Shaping a minibinder for glutaredoxin

A tryptophan on a surface loop is the landmark of this site on glutaredoxin from Actinomycetes, the target of a 78-residue minibinder. All structures here are computed, and every effect on binding is a prediction drawn from the modelled interface, not a measurement.

Target sequence: MEPRVTFYSRQGCHLCDEARLVLEKVVGDDYTEVDIDADEELRERFTNEVPVTYVDGKQHDFWRVSEERLRAALARSPE

Starting binder: SSALERRLARLVLRLLKGLSPEEAARIFLQEVIKHGLSKNQIFSILREVYKQSDDPDKFQDMAIEARSLWRKWKKANQ

Backbone model:
Amino acid sequence: MEPRVTFYSRQGCHLCDEARLVLEKVVGDDYTEVDIDADEELRERFTNEVPVTYVDGKQHDFWRVSEERLRAALARSPE
Amino acid sequence: SSALERRLARLVLRLLKGLSPEEAARIFLQEVIKHGLSKNQIFSILREVYKQSDDPDKFQDMAIEARSLWRKWKKANQ
Repeated sequence: MEPRVTFYSRQGCHLCDEARLVLEKVVGDDYTEVDIDADEELRERFTNEVPVTYVDGKQHDFWRVSEERLRAALARSPE
Repeated sequence: SSALERRLARLVLRLLKGLSPEEAARIFLQEVIKHGLSKNQIFSILREVYKQSDDPDKFQDMAIEARSLWRKWKKANQ
């Protein structure tokens, strides 16, 4: 079963490191991490916004992960 | 950041204290269009608002709405 959470990040990103710690607290390793620098379209789309979190294919928060907000998003049924 | 960017960041902070995230996003988009702001300038303003915001959840809701409105506006005007 594919993870519900996708986490867009880049190397050397302090905000990404901080957000990842919170993300892992909530979902463990049950998420997909995507390095935006591996794909030019992703880099162009997300360079100002990383880290960006998606839940069930829908945009969630950017620049940070809030434990409460992420748990609330995951409590909703996937569509 | 420029004086314009700092002024607009203060405006957005004021809007978030008094308006819904959706209303604040609409007014912010009006300023973006009025001043012809680049993507980099928009995110410079948003970073300044984020640093000073006392309600990061409301900021997130506003910023997500603004991004959605910006995409729709760009597609309609390209």

At the start, the binder's third helix surrounds that tryptophan, W63, with F43, L46, R47 and Y50. Its fourth helix lies along target F62 and pairs aspartates with target R64 and R69. Each candidate carries substitutions in the binder, and is both built from and compared with the best design so far.

What is the call on F to K at position 43: keep, cut or indifferent? Cut; predicted binding worsens sharply. The binder's phenylalanine rests against target N48, E49 and W63, whereas the lysine version cannot be placed reliably. A flexible, charged chain is probably a poor replacement for a flat ring beside tryptophan.

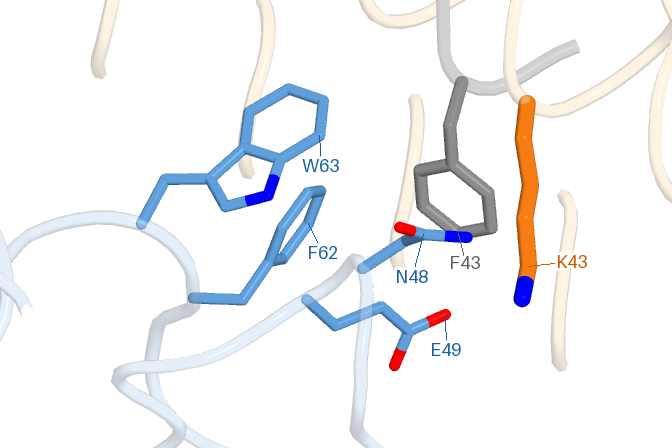
F to K at position 43, with the old side chain gray, the new one orange, and target N48, E49, F62 and W63 blue. The close-ups each come from a single predicted structure, whose polar contacts are dashed; the description keeps to bonds found in a majority of the models.

How is binding affected by F to K at position 59? Negatively, the prediction says. Binder F59 reaches from the fourth helix to target W63, and with lysine no dependable arrangement emerges. The likely cost is putting a charge into a hydrophobic contact.

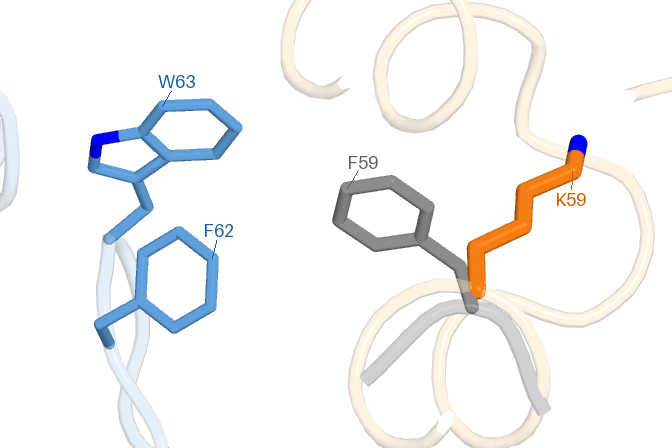
F to K at position 59, overlaid on the earlier pose beside target F62 and W63.

Do D to E at position 54 and P to S at position 56 raise binding? They are predicted to, and both carry forward. Loop position 54 has no lasting target contact with either acid. In the fourth helix, proline leans on target R64, while serine only grazes it. These contacts do not explain the gain, and neither substitution can claim it alone.

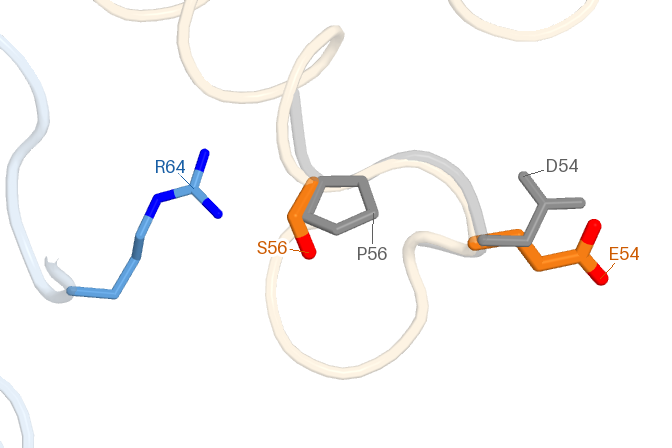
P to S at position 56 and D to E at position 54, with target R64.

Is the candidate with H to N at position 35 and S to V at position 53 a better binder? Yes, it is predicted to be, and it becomes the best design so far. Neither position, in the second helix and a loop respectively, holds a target contact before or after, so the interface offers no explanation.

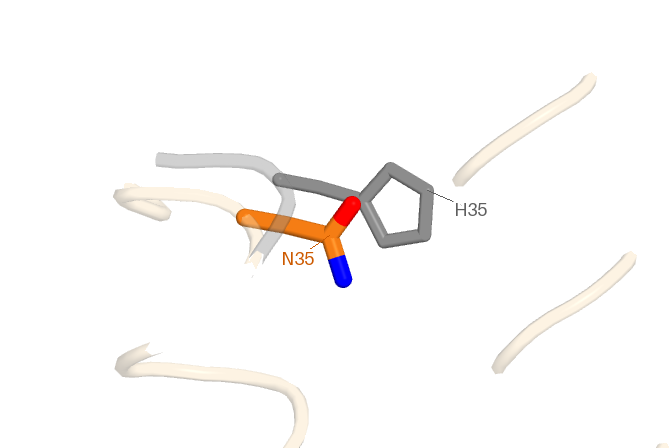
H to N at position 35, with no target residue near enough to draw.

Is binding gained or reduced with R to N at position 14? Neither; computed binding is about unchanged, and arginine stays. Neither side chain engages the target from this spot on the first helix.

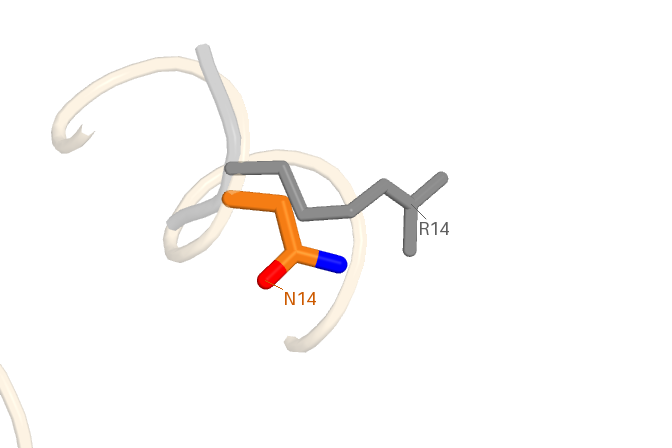
R to N at position 14, with no target residue in range.

What is the binding consequence of F to N at position 43? Essentially unaltered predicted binding, so phenylalanine remains. Asparagine only brushes target T47 and the ring's former partners. Elsewhere, binder K39 gains a salt bridge to target E49, binder Q60 and I64 meet target R64 and Q59, and binder R67 leaves Q59. These shifts may offset the lost packing.

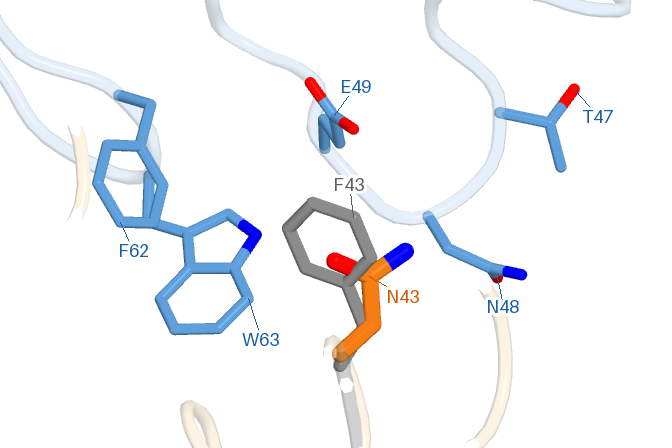
F to N at position 43, with target T47, N48, E49, F62 and W63.

Keep, cut or indifferent for T in place of phenylalanine, F to T at position 43? Cut; modelled binding worsens. Threonine holds target N48 but loses E49 and W63, and new contacts from binder N40, Q60 and I64 do not make up the difference. Perhaps this position prefers a flat group, whether ring or amide, to branched threonine or charged lysine.

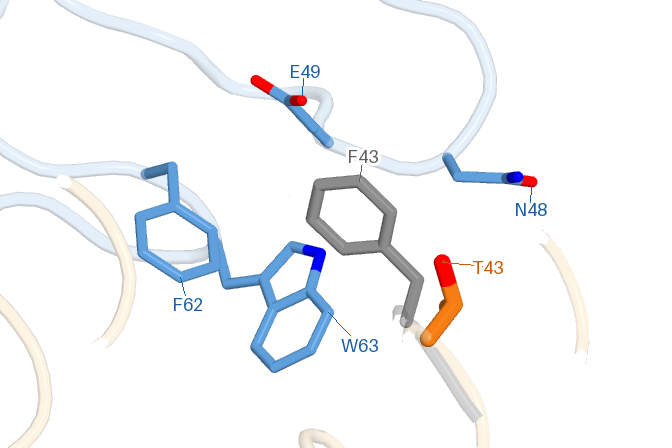
F to T at position 43, with target N48, E49, F62 and W63.

How is binding affected by L to P at position 46 and Q to K at position 60? Very negatively in the prediction, which yields no trustworthy complex. Binder L46 ordinarily touches target W63, while binder Q60 lies against target D61 and F62 and hydrogen-bonds to the F62 backbone. Proline may disrupt the third helix and lysine may forfeit that bond, but their effects cannot be separated.

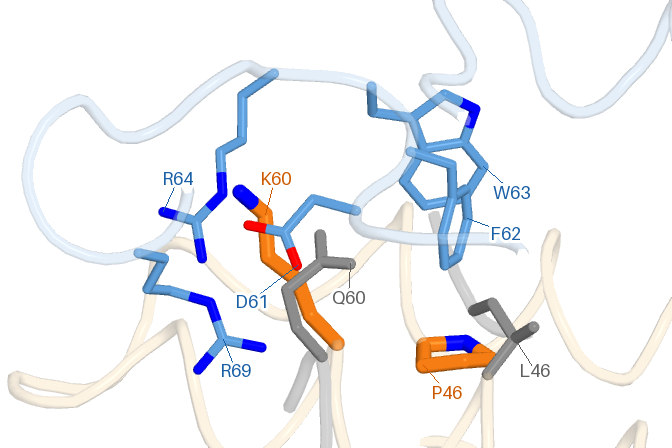
Q to K at position 60 and L to P at position 46, overlaid on the earlier pose near target D61, F62 and W63.

Do N to D at position 40 and D to H at position 57 raise binding? They don't; predicted binding falls steeply, and the binder's placement becomes uncertain. Beforehand, binder N40 just skims target N48, while binder D57 forms a salt bridge with target R64 and touches R69. Removing an acid beside these arginines is a plausible cause, though the new charge at position 40 may contribute.

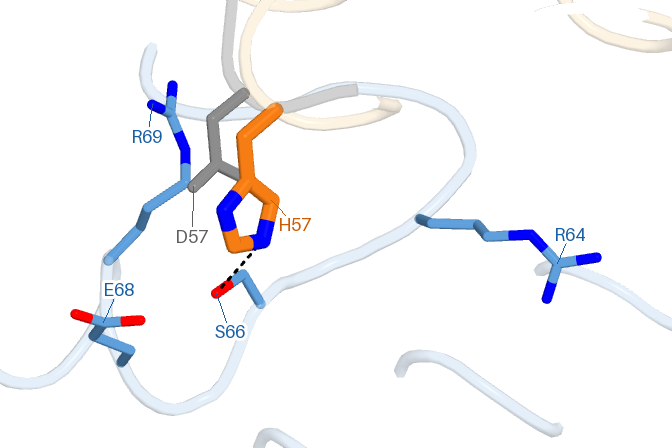
D to H at position 57, with target R64, S66, E68 and R69.

Does R to M at position 67 make a better binder? Yes, a far better one by prediction, and it is carried forward. In the design it replaces, this fourth-helix arginine rests on target Q59; methionine has no lasting target contact. Binder I64 now meets Q59, binder N40 hydrogen-bonds to target N48, and binder Q60 reaches target R64. Removing the long, charged side chain may let its neighbours settle more closely.

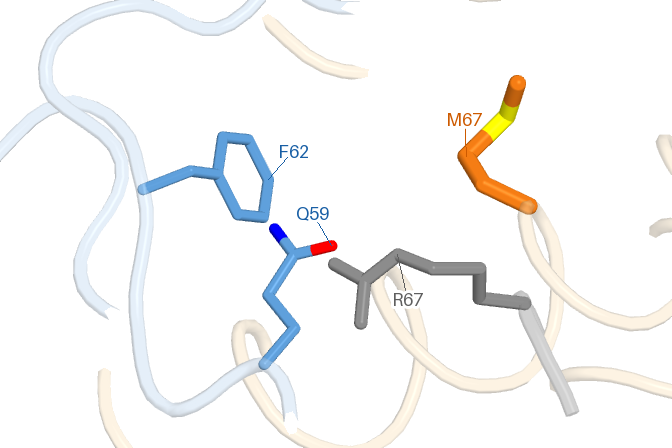
R to M at position 67, with target Q59 and F62.

Is binding gained or reduced with A to R at position 63? Greatly reduced, as computed. Like alanine, the arginine touches target F62, and it adds a salt bridge to target E49, but binder F59 loses target W63. Its bulk probably disturbs the fourth helix's fit by more than a charge pair can repay.

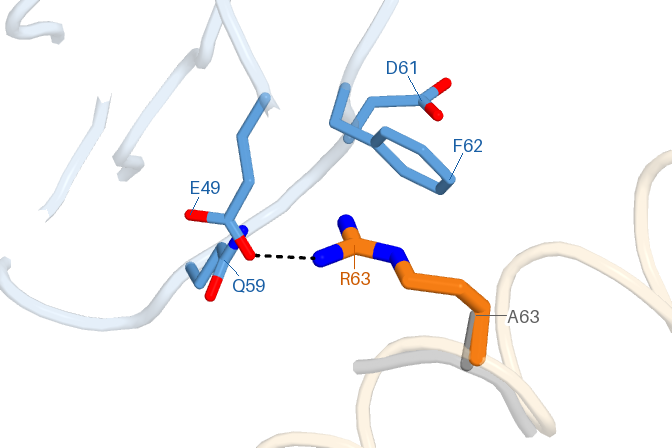
A to R at position 63, with target E49, Q59, D61 and F62.

What follows for binding from L to Y at position 46 and A to W at position 63? Much weaker predicted binding, with no reliable docking. Binder L46 and A63 sit against target W63 and F62 respectively. Large rings may overcrowd those contacts, although either substitution could be responsible.

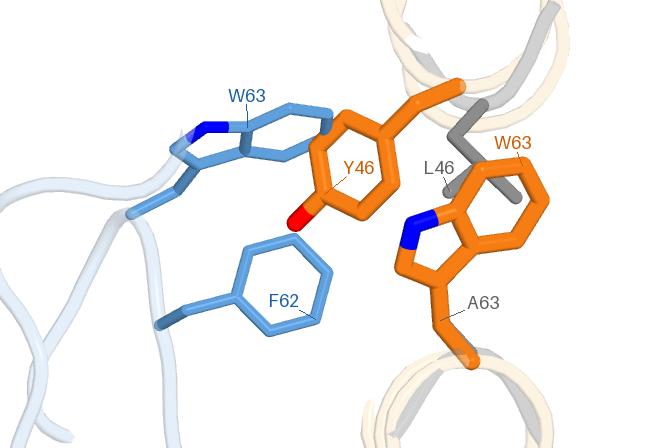
L to Y at position 46 and A to W at position 63, overlaid on the earlier pose beside target F62 and W63.

What is the call on F to H at position 43 with Y to W at position 50? Indifferent; predicted binding is about flat, and neither is adopted. Histidine keeps target N48 and E49, hydrogen-bonding to the latter, but loses W63. Tryptophan keeps tyrosine's contact with target W63 and adds R64. Binder K39 gains a bond to the target R45 backbone, while binder R71 loses its salt bridge to target E49. The trades appear to cancel.

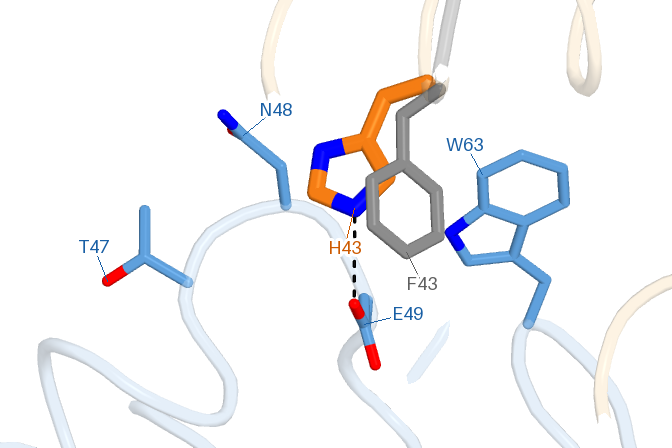
F to H at position 43, with target T47, N48, E49 and W63.

How is binding affected by A to S at position 63 and I to L at position 64? Negatively, by prediction. Both fourth-helix positions still touch target F62, and position 64 retains target Q59. Binder K39 gains a bond to the backbone of target R45, while binder R71 stops resting on that residue. Such similar contacts do not clearly explain the decline.

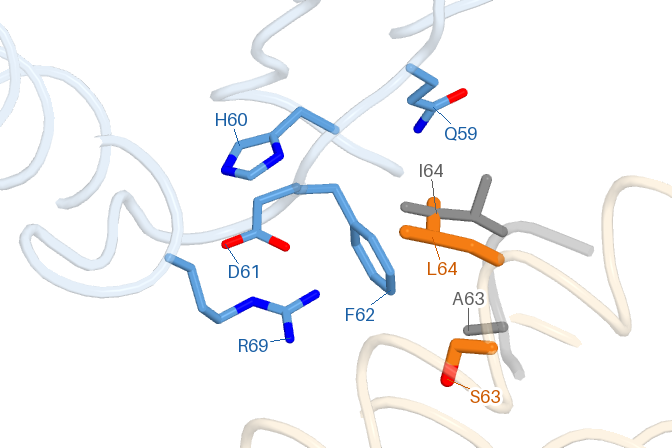
I to L at position 64 and A to S at position 63, with target Q59, H60, D61 and F62.

Do K to D at position 39 and D to G at position 57 raise binding? No; they are expected to lower it greatly. Position 39, in the third helix, loses its hydrogen bond to the target E44 backbone and merely grazes target N48. Glycine bonds to target R69 through its own backbone but gives up the R64 salt bridge. Binder N40 and Q60 also lose target N48 and R64 respectively. Both substitutions plausibly spoil the match of charges.

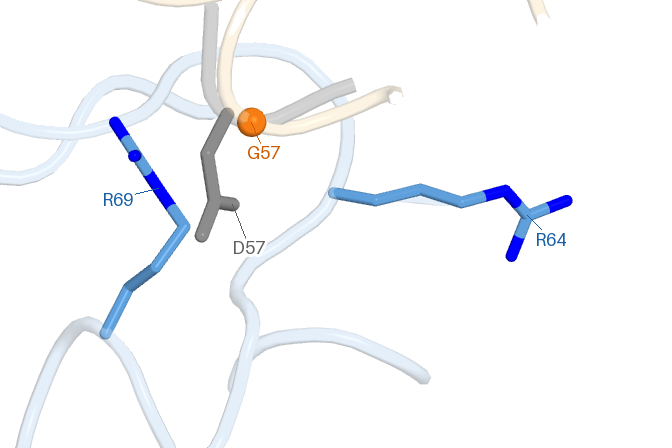
D to G at position 57, with target R64 and R69.

Is the candidate with K to R at position 39 and N to R at position 40 a better binder? No, it is predicted to be poorer. Arginine at 39 preserves the bond to the target E44 backbone, but arginine at 40 drops the hydrogen bond to target N48. That points toward position 40 without isolating it.

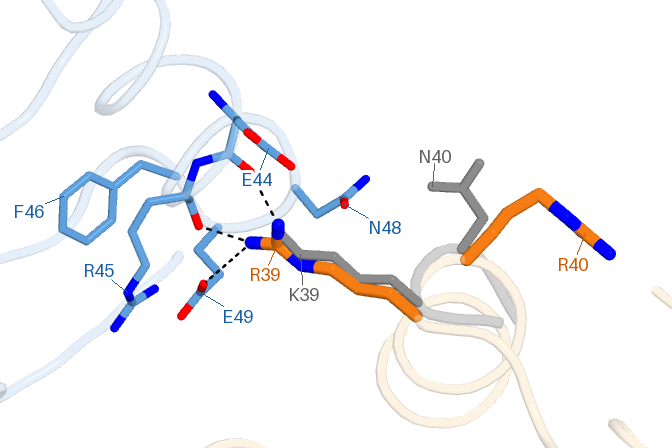
K to R at position 39 and N to R at position 40, with target E44, R45, N48 and E49.

Is binding gained or reduced with R to K at position 47? Neither; modelled binding is about level, and arginine stays. Both side chains lie against target W63, suggesting that either long, positive residue suits the ring.

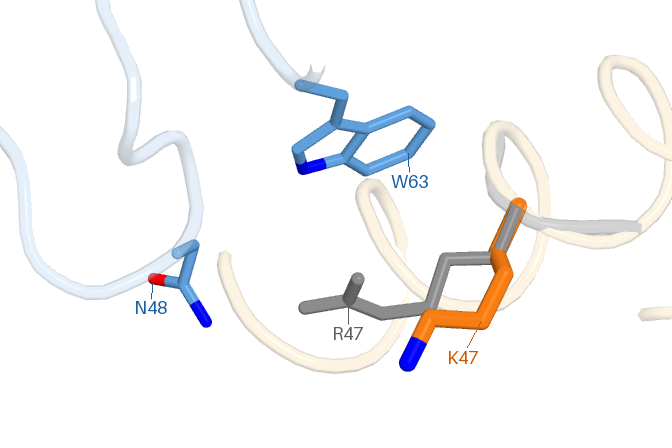
R to K at position 47, with target N48 and W63.

The best design overall combines H to N at position 35, S to V at position 53, D to E at position 54, P to S at position 56 and R to M at position 67. It is predicted to bind far better than the start, with a confidently modelled interface in which binder S56 now hydrogen-bonds to target R64.

Final binder: SSALERRLARLVLRLLKGLSPEEAARIFLQEVIKNGLSKNQIFSILREVYKQVEDSDKFQDMAIEAMSLWRKWKKANQ

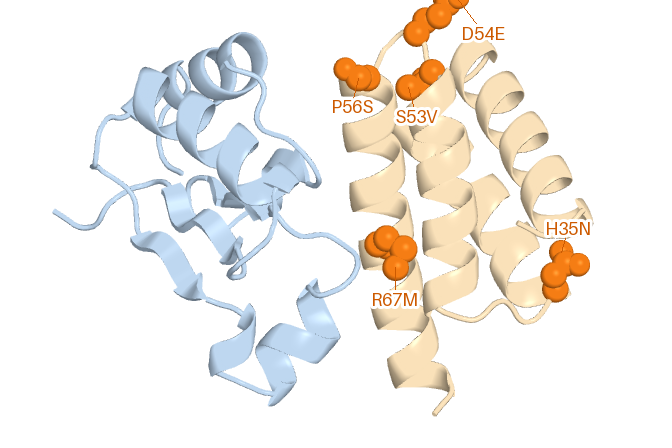
The final complex, with the target pale blue, the binder pale orange and side chains that differ from the start as orange spheres.

What does this target want from a binder? The predictions favor enclosing target W63 with hydrophobic F43, L46, Y50 and F59, plus arginine or lysine at 47, although position 43 tolerates asparagine. Against target F62 they favor small A63, hydrophobic I64 and hydrogen-bonding Q60. At the edges, they favor binder K39 and N40 bonding to target E44 and N48, and an acid at 57 facing target R64 and R69, though the evidence for these and for positions 46, 50, 60 and 64 comes from paired substitutions. Methionine is strongly preferred to arginine at 67. The predictions argue against lysine at 43 or 59, threonine at 43 and bulk at 63, even when that bulk brings a salt bridge.